Our target is a protein-tyrosine-phosphatase from Eubacteriales.

Here is its sequence: MIDIHSHIIPGIDDGARSMEMTIEMLKTAEQSGIKQVFATPHYLLEYGEAKIDEVKGHVAEINKILQEENIDIRVYSGQEVYFTENIVTDYIDGNIGTLNDSRYMLIEFDMRKFESSIFDHLYELQVKGITPIIAHVERYKYIMQTPELINRFIGEGYLFQLNSGSIEGKFGVEVQKTAKMLLKNGVYNFIGSDAHNISASRGMDLKGALSLIDIDNLKKFEESSQLLIDNKNIDFTGNLIKKKNFLFSIFKR

And here is the starting minibinder: DEDNRRDRDEFNRLLTERMDRVEAEVKGRPGGDAAYWAAYDEIRAELMVRFARRYAERMARRAAQ

Computed backbone of the complex, before any changes:
Amino acid sequence: MIDIHSHIIPGIDDGARSMEMTIEMLKTAEQSGIKQVFATPHYLLEYGEAKIDEVKGHVAEINKILQEENIDIRVYSGQEVYFTENIVTDYIDGNIGTLNDSRYMLIEFDMRKFESSIFDHLYELQVKGITPIIAHVERYKYIMQTPELINRFIGEGYLFQLNSGSIEGKFGVEVQKTAKMLLKNGVYNFIGSDAHNISASRGMDLKGALSLIDIDNLKKFEESSQLLIDNKNIDFTGNLIKKKNFLFSIFKR
Amino acid sequence: DEDNRRDRDEFNRLLTERMDRVEAEVKGRPGGDAAYWAAYDEIRAELMVRFARRYAERMARRAAQ
Repeated sequence: MIDIHSHIIPGIDDGARSMEMTIEMLKTAEQSGIKQVFATPHYLLEYGEAKIDEVKGHVAEINKILQEENIDIRVYSGQEVYFTENIVTDYIDGNIGTLNDSRYMLIEFDMRKFESSIFDHLYELQVKGITPIIAHVERYKYIMQTPELINRFIGEGYLFQLNSGSIEGKFGVEVQKTAKMLLKNGVYNFIGSDAHNISASRGMDLKGALSLIDIDNLKKFEESSQLLIDNKNIDFTGNLIKKKNFLFSIFKR
Repeated sequence: DEDNRRDRDEFNRLLTERMDRVEAEVKGRPGGDAAYWAAYDEIRAELMVRFARRYAERMARRAAQ
């Protein structure tokens, strides 16, 4: 299984605080049956944060240590890019990059407020050959409140990453319910831990989440993640989301 | 530069201090992990906005020099 979303690089963001913690997190992932991990530190403040080339250097250092310690995990580079109106400029300037230098970029939206400006800016990235992967979409309040909004994201050609903690209820019942509904409709192509440390709540132990997910989705996550690594085309193959409450749809106009 | 580094350090310090307090308050309670992550998201969102503004102001001052 492949984890496409983690904060394992030591000292670079709000994730791992030391190389010792990084290695402990990765050993936990290995014990869960994870063989490949993406390091996706935040790019969100647009200053003082690691640029994609710096992230690659840290990933190379981590992989060297893993080989020396005989830990059976491969780490790939990436970033968790927080959406701003500067996202296209940040890409052109070389501040942000994609997962494993592929066409796929992991992007986080504001979790509480929907910004319709995302569509025009992400379209400019798509013209440049980038396909957005939207991080933990089940955690966004506006998706939980109006799940059919995701149909617009689907129609734009975006792909989606499930947070393992969401299906386990670590972010509460509403996030879990939303994750289960989206999972049932085949919305996700990827899973990630979004791990920041060695704790039970934000660690890299994926065994619980993997036991709660059906075999067809688990196969899809592994296949899609391998296609991502190989920079190959990945199609959305899920269903559109029906309106949550037909009788009240008129009141939301 | 040194202003950017100080802002990053302050962001991380504020987040750590507030989340340490939240962790102590919810430790051992039913649903405490969910409450922890809800507080984390609110605190991070506040800090992101604050520090994004500080950065933008600093860059504007430098461009005017």

Every binding outcome here is computed from a predicted structure, and nothing is measured.

We begin by changing the binder's arginine 8 to leucine. The starting design, our baseline, cannot be placed reliably on the target, so its contacts are unknown. With this mutation, the predicted grip is about as tight as before, and the placement stays uncertain.

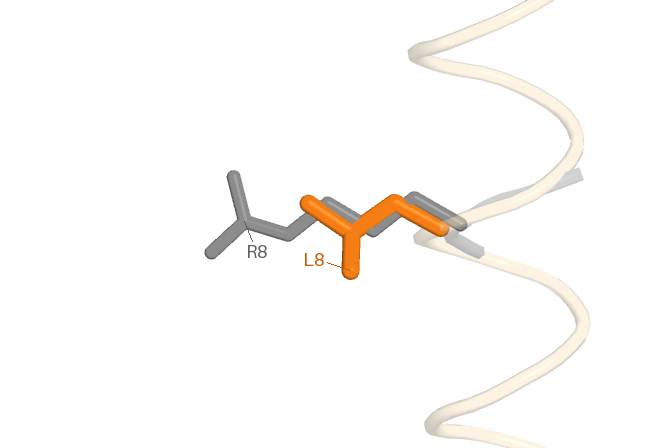
Arginine 8 to leucine, with the old binder overlaid on the new pose, the old side chain gray and the new orange; target residues, otherwise blue, are too distant to draw. Dashes in these pictures mark polar contacts in a single prediction; only those that persist from model to model count as bonds in the text.

Next, asparagine 4 to glutamate. This is predicted to preserve affinity, again without a settled pose.

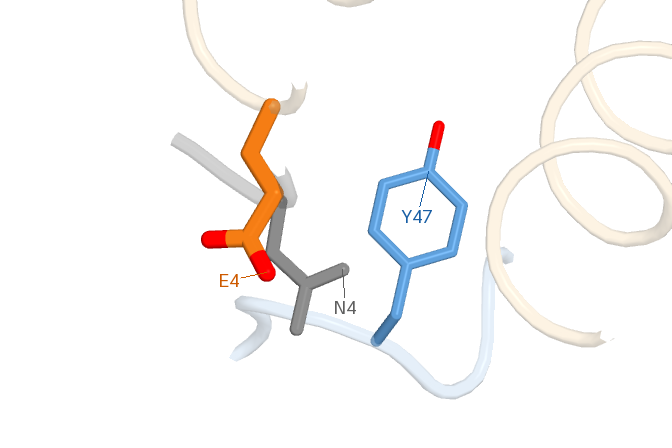
Asparagine 4 to glutamate, with target Tyr47.

Now take asparagine 4 to aspartate with arginine 8 to glutamine. This mutant is expected to keep the baseline's affinity, and we still cannot say where it sits.

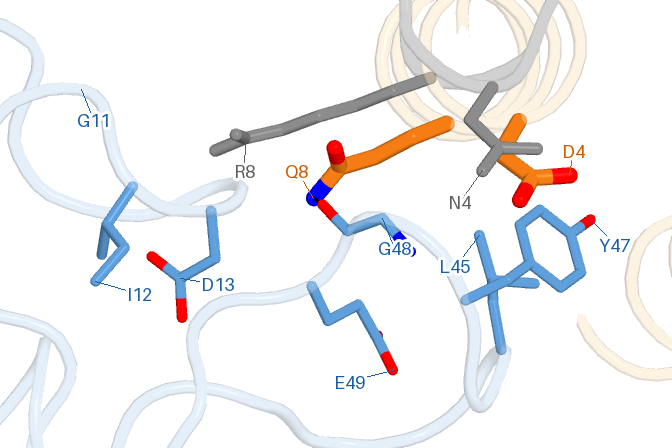
Asparagine 4 to aspartate and arginine 8 to glutamine, with target Tyr47, Gly48 and Glu49.

What about aspartate 9 to glutamate with arginine 62 to lysine? We would expect this mutant to bind about as tightly as the baseline. Both mutations conserve charge, and no clear interface emerges.

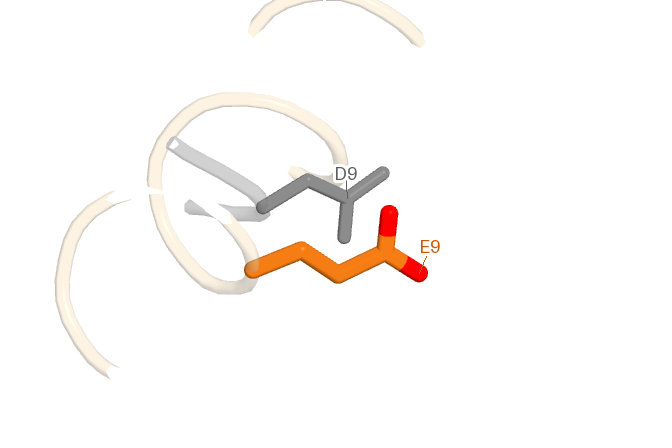
Aspartate 9 to glutamate, with no target residue near enough to draw.

Then comes aspartate 7 to methionine with arginine 44 to proline. In the prediction, this mutant performs worse than the baseline. There are no reliable contacts to explain it, though proline may disrupt the second helix.

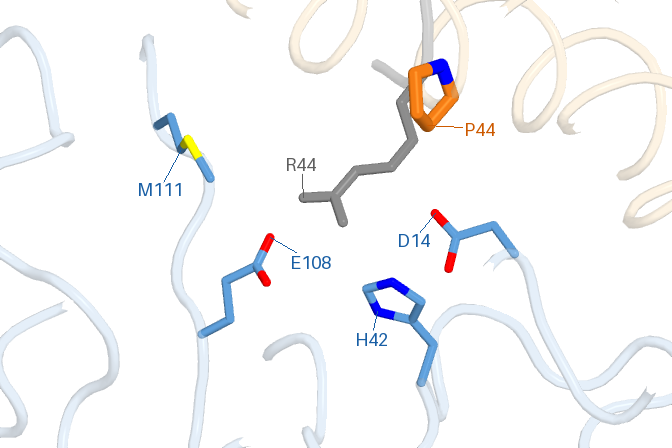
Arginine 44 to proline, with target Asp14, His42, Glu108 and Met111.

In the first helix, we try asparagine 4 to phenylalanine and aspartate 7 to tryptophan. Once both are made, the modelled grip is about the same. The added rings do not settle the pose.

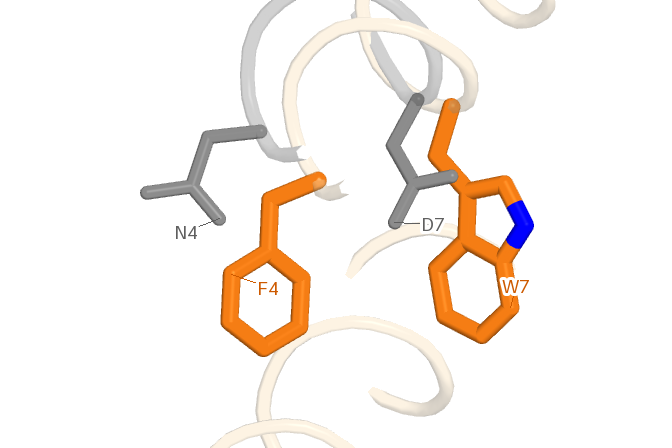
Asparagine 4 to phenylalanine and aspartate 7 to tryptophan, with the old binder overlaid on the new pose.

Proline 30 to glutamate, in the loop, comes with alanine 52 to glycine, in the second helix. The pair is predicted to leave affinity much as it was, and the docking remains unresolved.

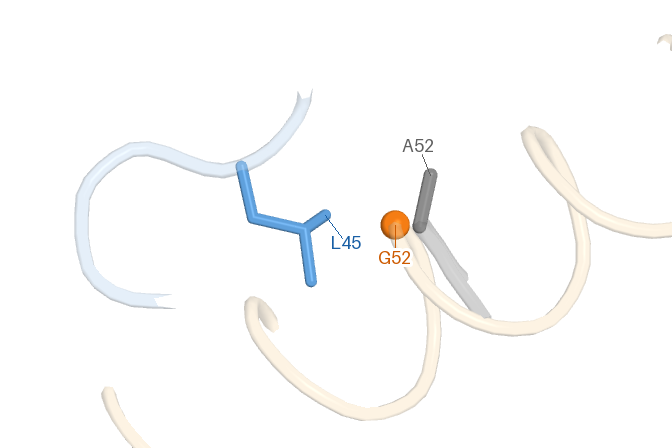
Alanine 52 to glycine, with target Leu45.

Consider arginine 8 to asparagine with arginine 58 to serine. This mutant roughly keeps the baseline's computed affinity. Shedding two positive charges yields no dependable pose.

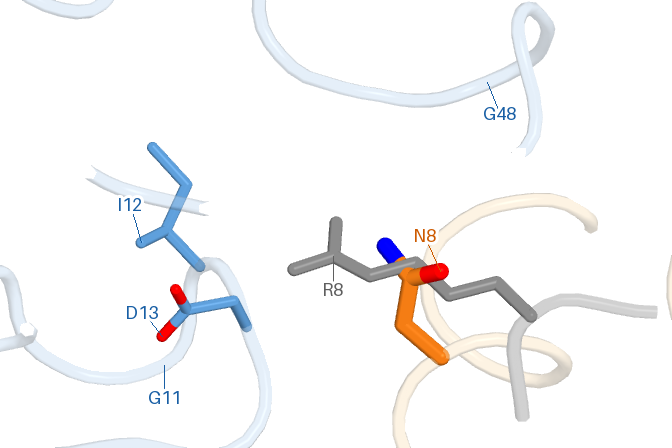
Arginine 8 to asparagine, with target Ile12, Asp13 and Gly48.

Now arginine 8 to glutamine with tyrosine 40 to threonine. We would expect this mutant to bind far more tightly, and it becomes the baseline. A definite pose appears, with the binder's Gln8 against target loop residues Gly48 and Glu49, while its Thr40 makes no consistent contact. Gln8 did not help earlier alongside Asp4, so we cannot credit it alone.

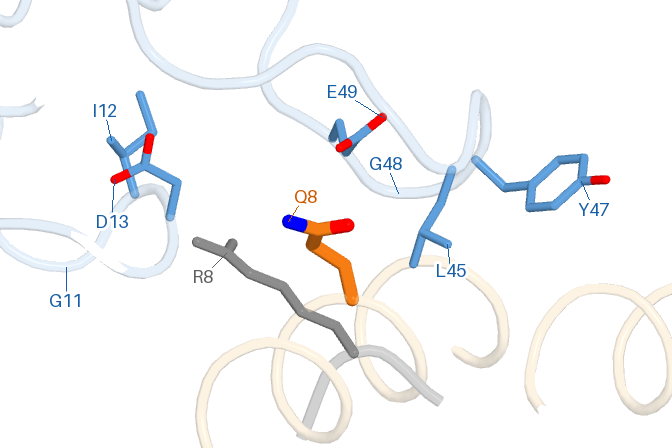
Arginine 8 to glutamine, with target Tyr47, Gly48 and Glu49.

Next is threonine 16 to isoleucine, in the first helix, where the threonine only grazes target Asp14 and Arg17. This mutant performs better in the prediction, and we carry it forward. Ile16 rests against both residues, so the larger side chain probably fills the space more snugly. Elsewhere, binder Met19 meets target Arg202, and binder Glu42 loses its salt bridge to target Arg112.

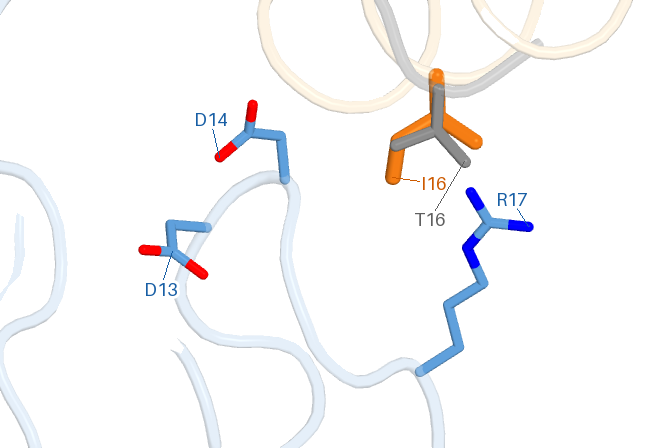
Threonine 16 to isoleucine, with target Asp13, Asp14 and Arg17.

In the second helix, we change tyrosine 36 to glutamine and aspartate 41 to phenylalanine. The tyrosine lies against target Arg202, and the aspartate forms a salt bridge with target Arg139. Once both are replaced, the predicted grip is far looser, and the binder can no longer be placed reliably. A ring and a carboxylate both suit arginine, and losing either could be responsible.

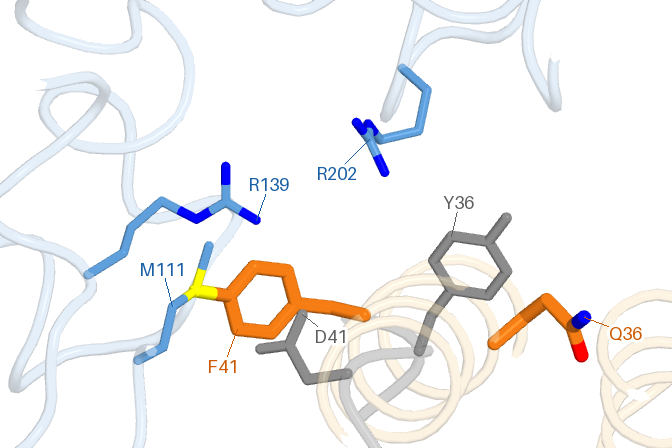
Tyrosine 36 to glutamine and aspartate 41 to phenylalanine, with target Met111, Arg139 and Arg202.

Take asparagine 12 to tyrosine with arginine 44 to leucine. The asparagine touches target Asp13, while the arginine lies along target Leu44 and pairs with target Glu108. These mutations are predicted to reduce affinity sharply. Yet Tyr12 reaches the target's Asp13, Asp14, His42 and Leu44, and hydrogen-bonds to its Glu49. The new leucine only brushes target Leu44, and binder Asp33 loses its hydrogen bond to target Ser201. The missing salt bridge may outweigh the added contacts, or the tyrosine may crowd the site.

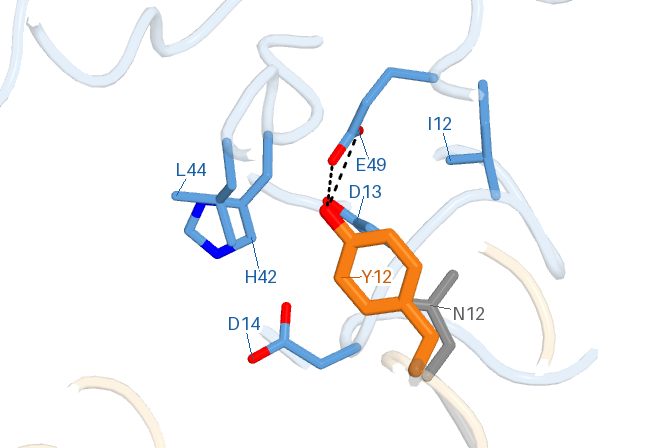
Asparagine 12 to tyrosine, with target Asp13, Asp14, His42, Leu44 and Glu49.

Now asparagine 4 to aspartate with threonine 40 to tyrosine. The asparagine touches target Tyr47, and the threonine has no regular partner. This mutant gains predicted affinity and becomes the baseline. Asp4 still touches Tyr47, while the restored Tyr40 sits against target Asp14 and Arg202 and hydrogen-bonds to Asp14. Binder Met19 loses touch with Arg202. The tyrosine's contacts are a plausible reason, but it is not tested alone, and removing it accompanied an earlier gain, so its value may depend on the surrounding sequence.

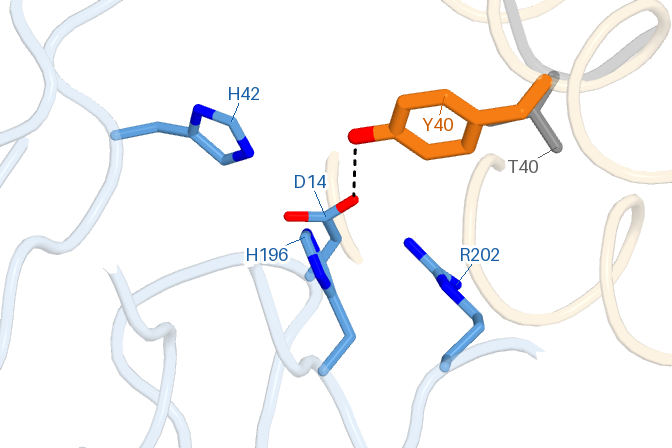
Threonine 40 to tyrosine, with target Asp14, His42, His196 and Arg202.

We turn to aspartate 4 to tyrosine and glutamine 8 to valine. The aspartate contacts target Tyr47, and the glutamine target Gly48 and Glu49. We would expect about equally tight binding, so the baseline stays. Both positions keep their partners, and Val8 adds target Leu45. Binder Arg5 hydrogen-bonds to the backbone of target Gly48, while binder Asp7 leaves Tyr47. This end of the helix seems tolerant of varied chemistry.

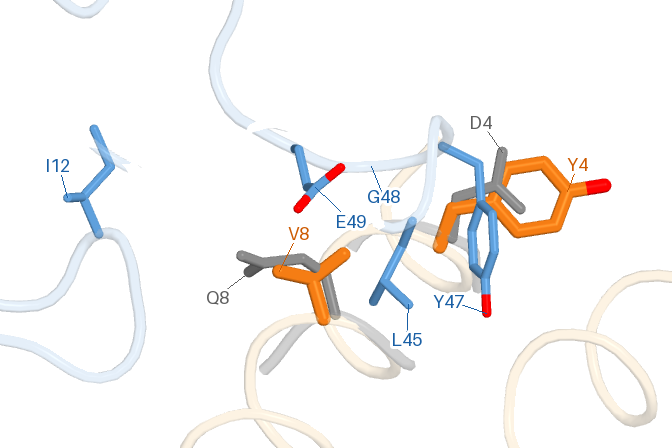
Aspartate 4 to tyrosine and glutamine 8 to valine, with target Leu45, Tyr47, Gly48 and Glu49.

What about tryptophan 37 to serine with arginine 44 to methionine? The tryptophan nestles against target Phe171 and Arg202 and hydrogen-bonds to the backbone of target Ser201, while the arginine engages target Leu44 and Glu108. As modelled, this mutant performs worse than the baseline. Ser37 keeps Phe171 and bonds to the backbone of target Lys170 instead, and Met44 keeps the packing without the salt bridge. Binder Tyr40 trades Arg202 for a hydrogen bond to target His196, and binder Asp7 leaves target Tyr47. The lost ring, the lost charge or both may be to blame.

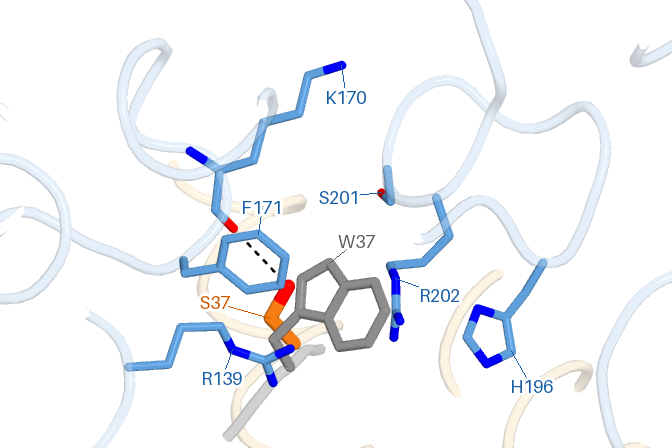
Tryptophan 37 to serine, with target Lys170, Phe171, Ser201 and Arg202.

Further along the second helix is tyrosine 55 to arginine, replacing a ring that leans on target Tyr47. With this mutation, the computed grip is about the same, and the baseline stands. Arg55 also lies against Tyr47, so its long side chain apparently substitutes for the ring. Binder Asp7 loses its contact there at no evident cost.

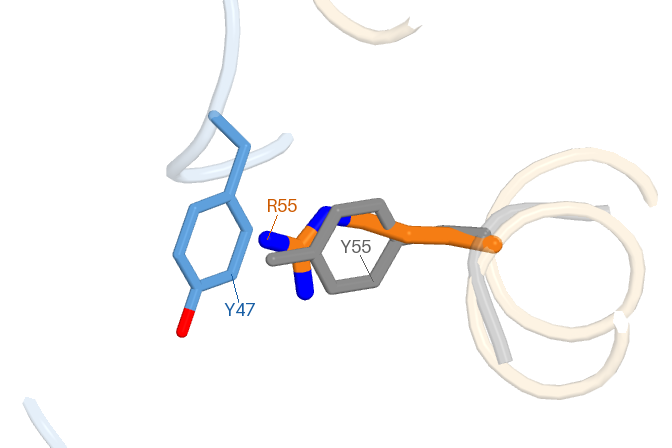
Tyrosine 55 to arginine, with target Tyr47.

Consider isoleucine 16 to lysine with aspartate 41 to tryptophan. The isoleucine touches target Asp14, and the aspartate pairs with target Arg139. These mutations are predicted to reduce affinity greatly, and no trustworthy pose remains. A bulky ring replacing the salt bridge is a likely cause, though losing the isoleucine may matter too.

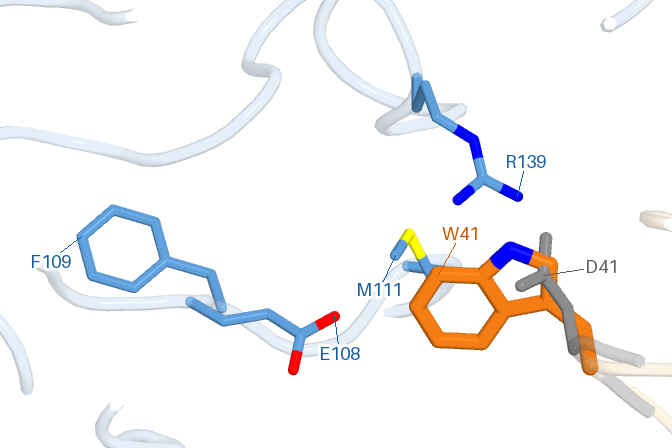
Aspartate 41 to tryptophan, overlaid on the earlier design's pose, with target Glu108, Met111 and Arg139.

The best design, then, carries asparagine 4 to aspartate, arginine 8 to glutamine and threonine 16 to isoleucine: DEDDRRDQDEFNRLLIERMDRVEAEVKGRPGGDAAYWAAYDEIRAELMVRFARRYAERMARRAAQ

It has a confidently modelled interface and is predicted to bind far better than the start. Notice that only Ile16 separates it from our third mutant, which made no headway.

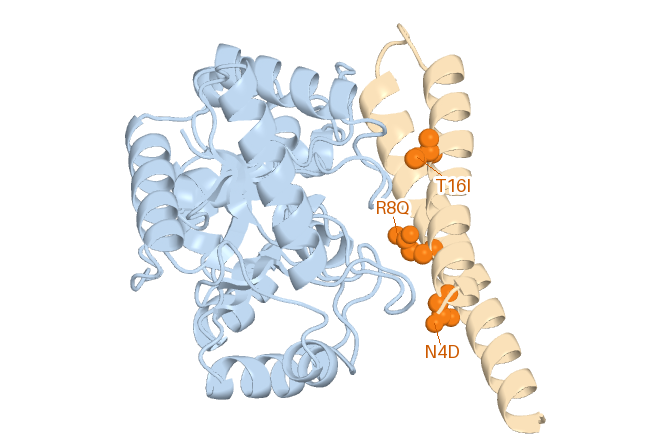
The final complex, with the target pale blue, the binder pale orange and side chains that differ from the start as orange spheres.

So what does this target want? On the binder's first helix, the predictions favor a hydrophobic isoleucine at position 16 against target Asp14, the one gain traced to a single mutation. Nearby, binder Phe11 covers target Leu44 and Leu45, and binder Leu15 meets target Asp14, though neither is varied. Binder positions 4, 8 and 55, facing the target's loop around Tyr47, look more forgiving once a pose is established.

On the second helix, the predictions favor aromatics that can also hydrogen-bond, with Tyr36, Trp37 and Tyr40 gathered around target Arg202. They also favor complementary charges, binder Asp41 for target Arg139 and binder Arg44 for target Glu108. This evidence comes from paired mutations, so each residue's share is uncertain. Still, the predictions argue against shrinking the rings at 36 and 37, putting proline into that helix, or trading either salt bridge for hydrophobic bulk.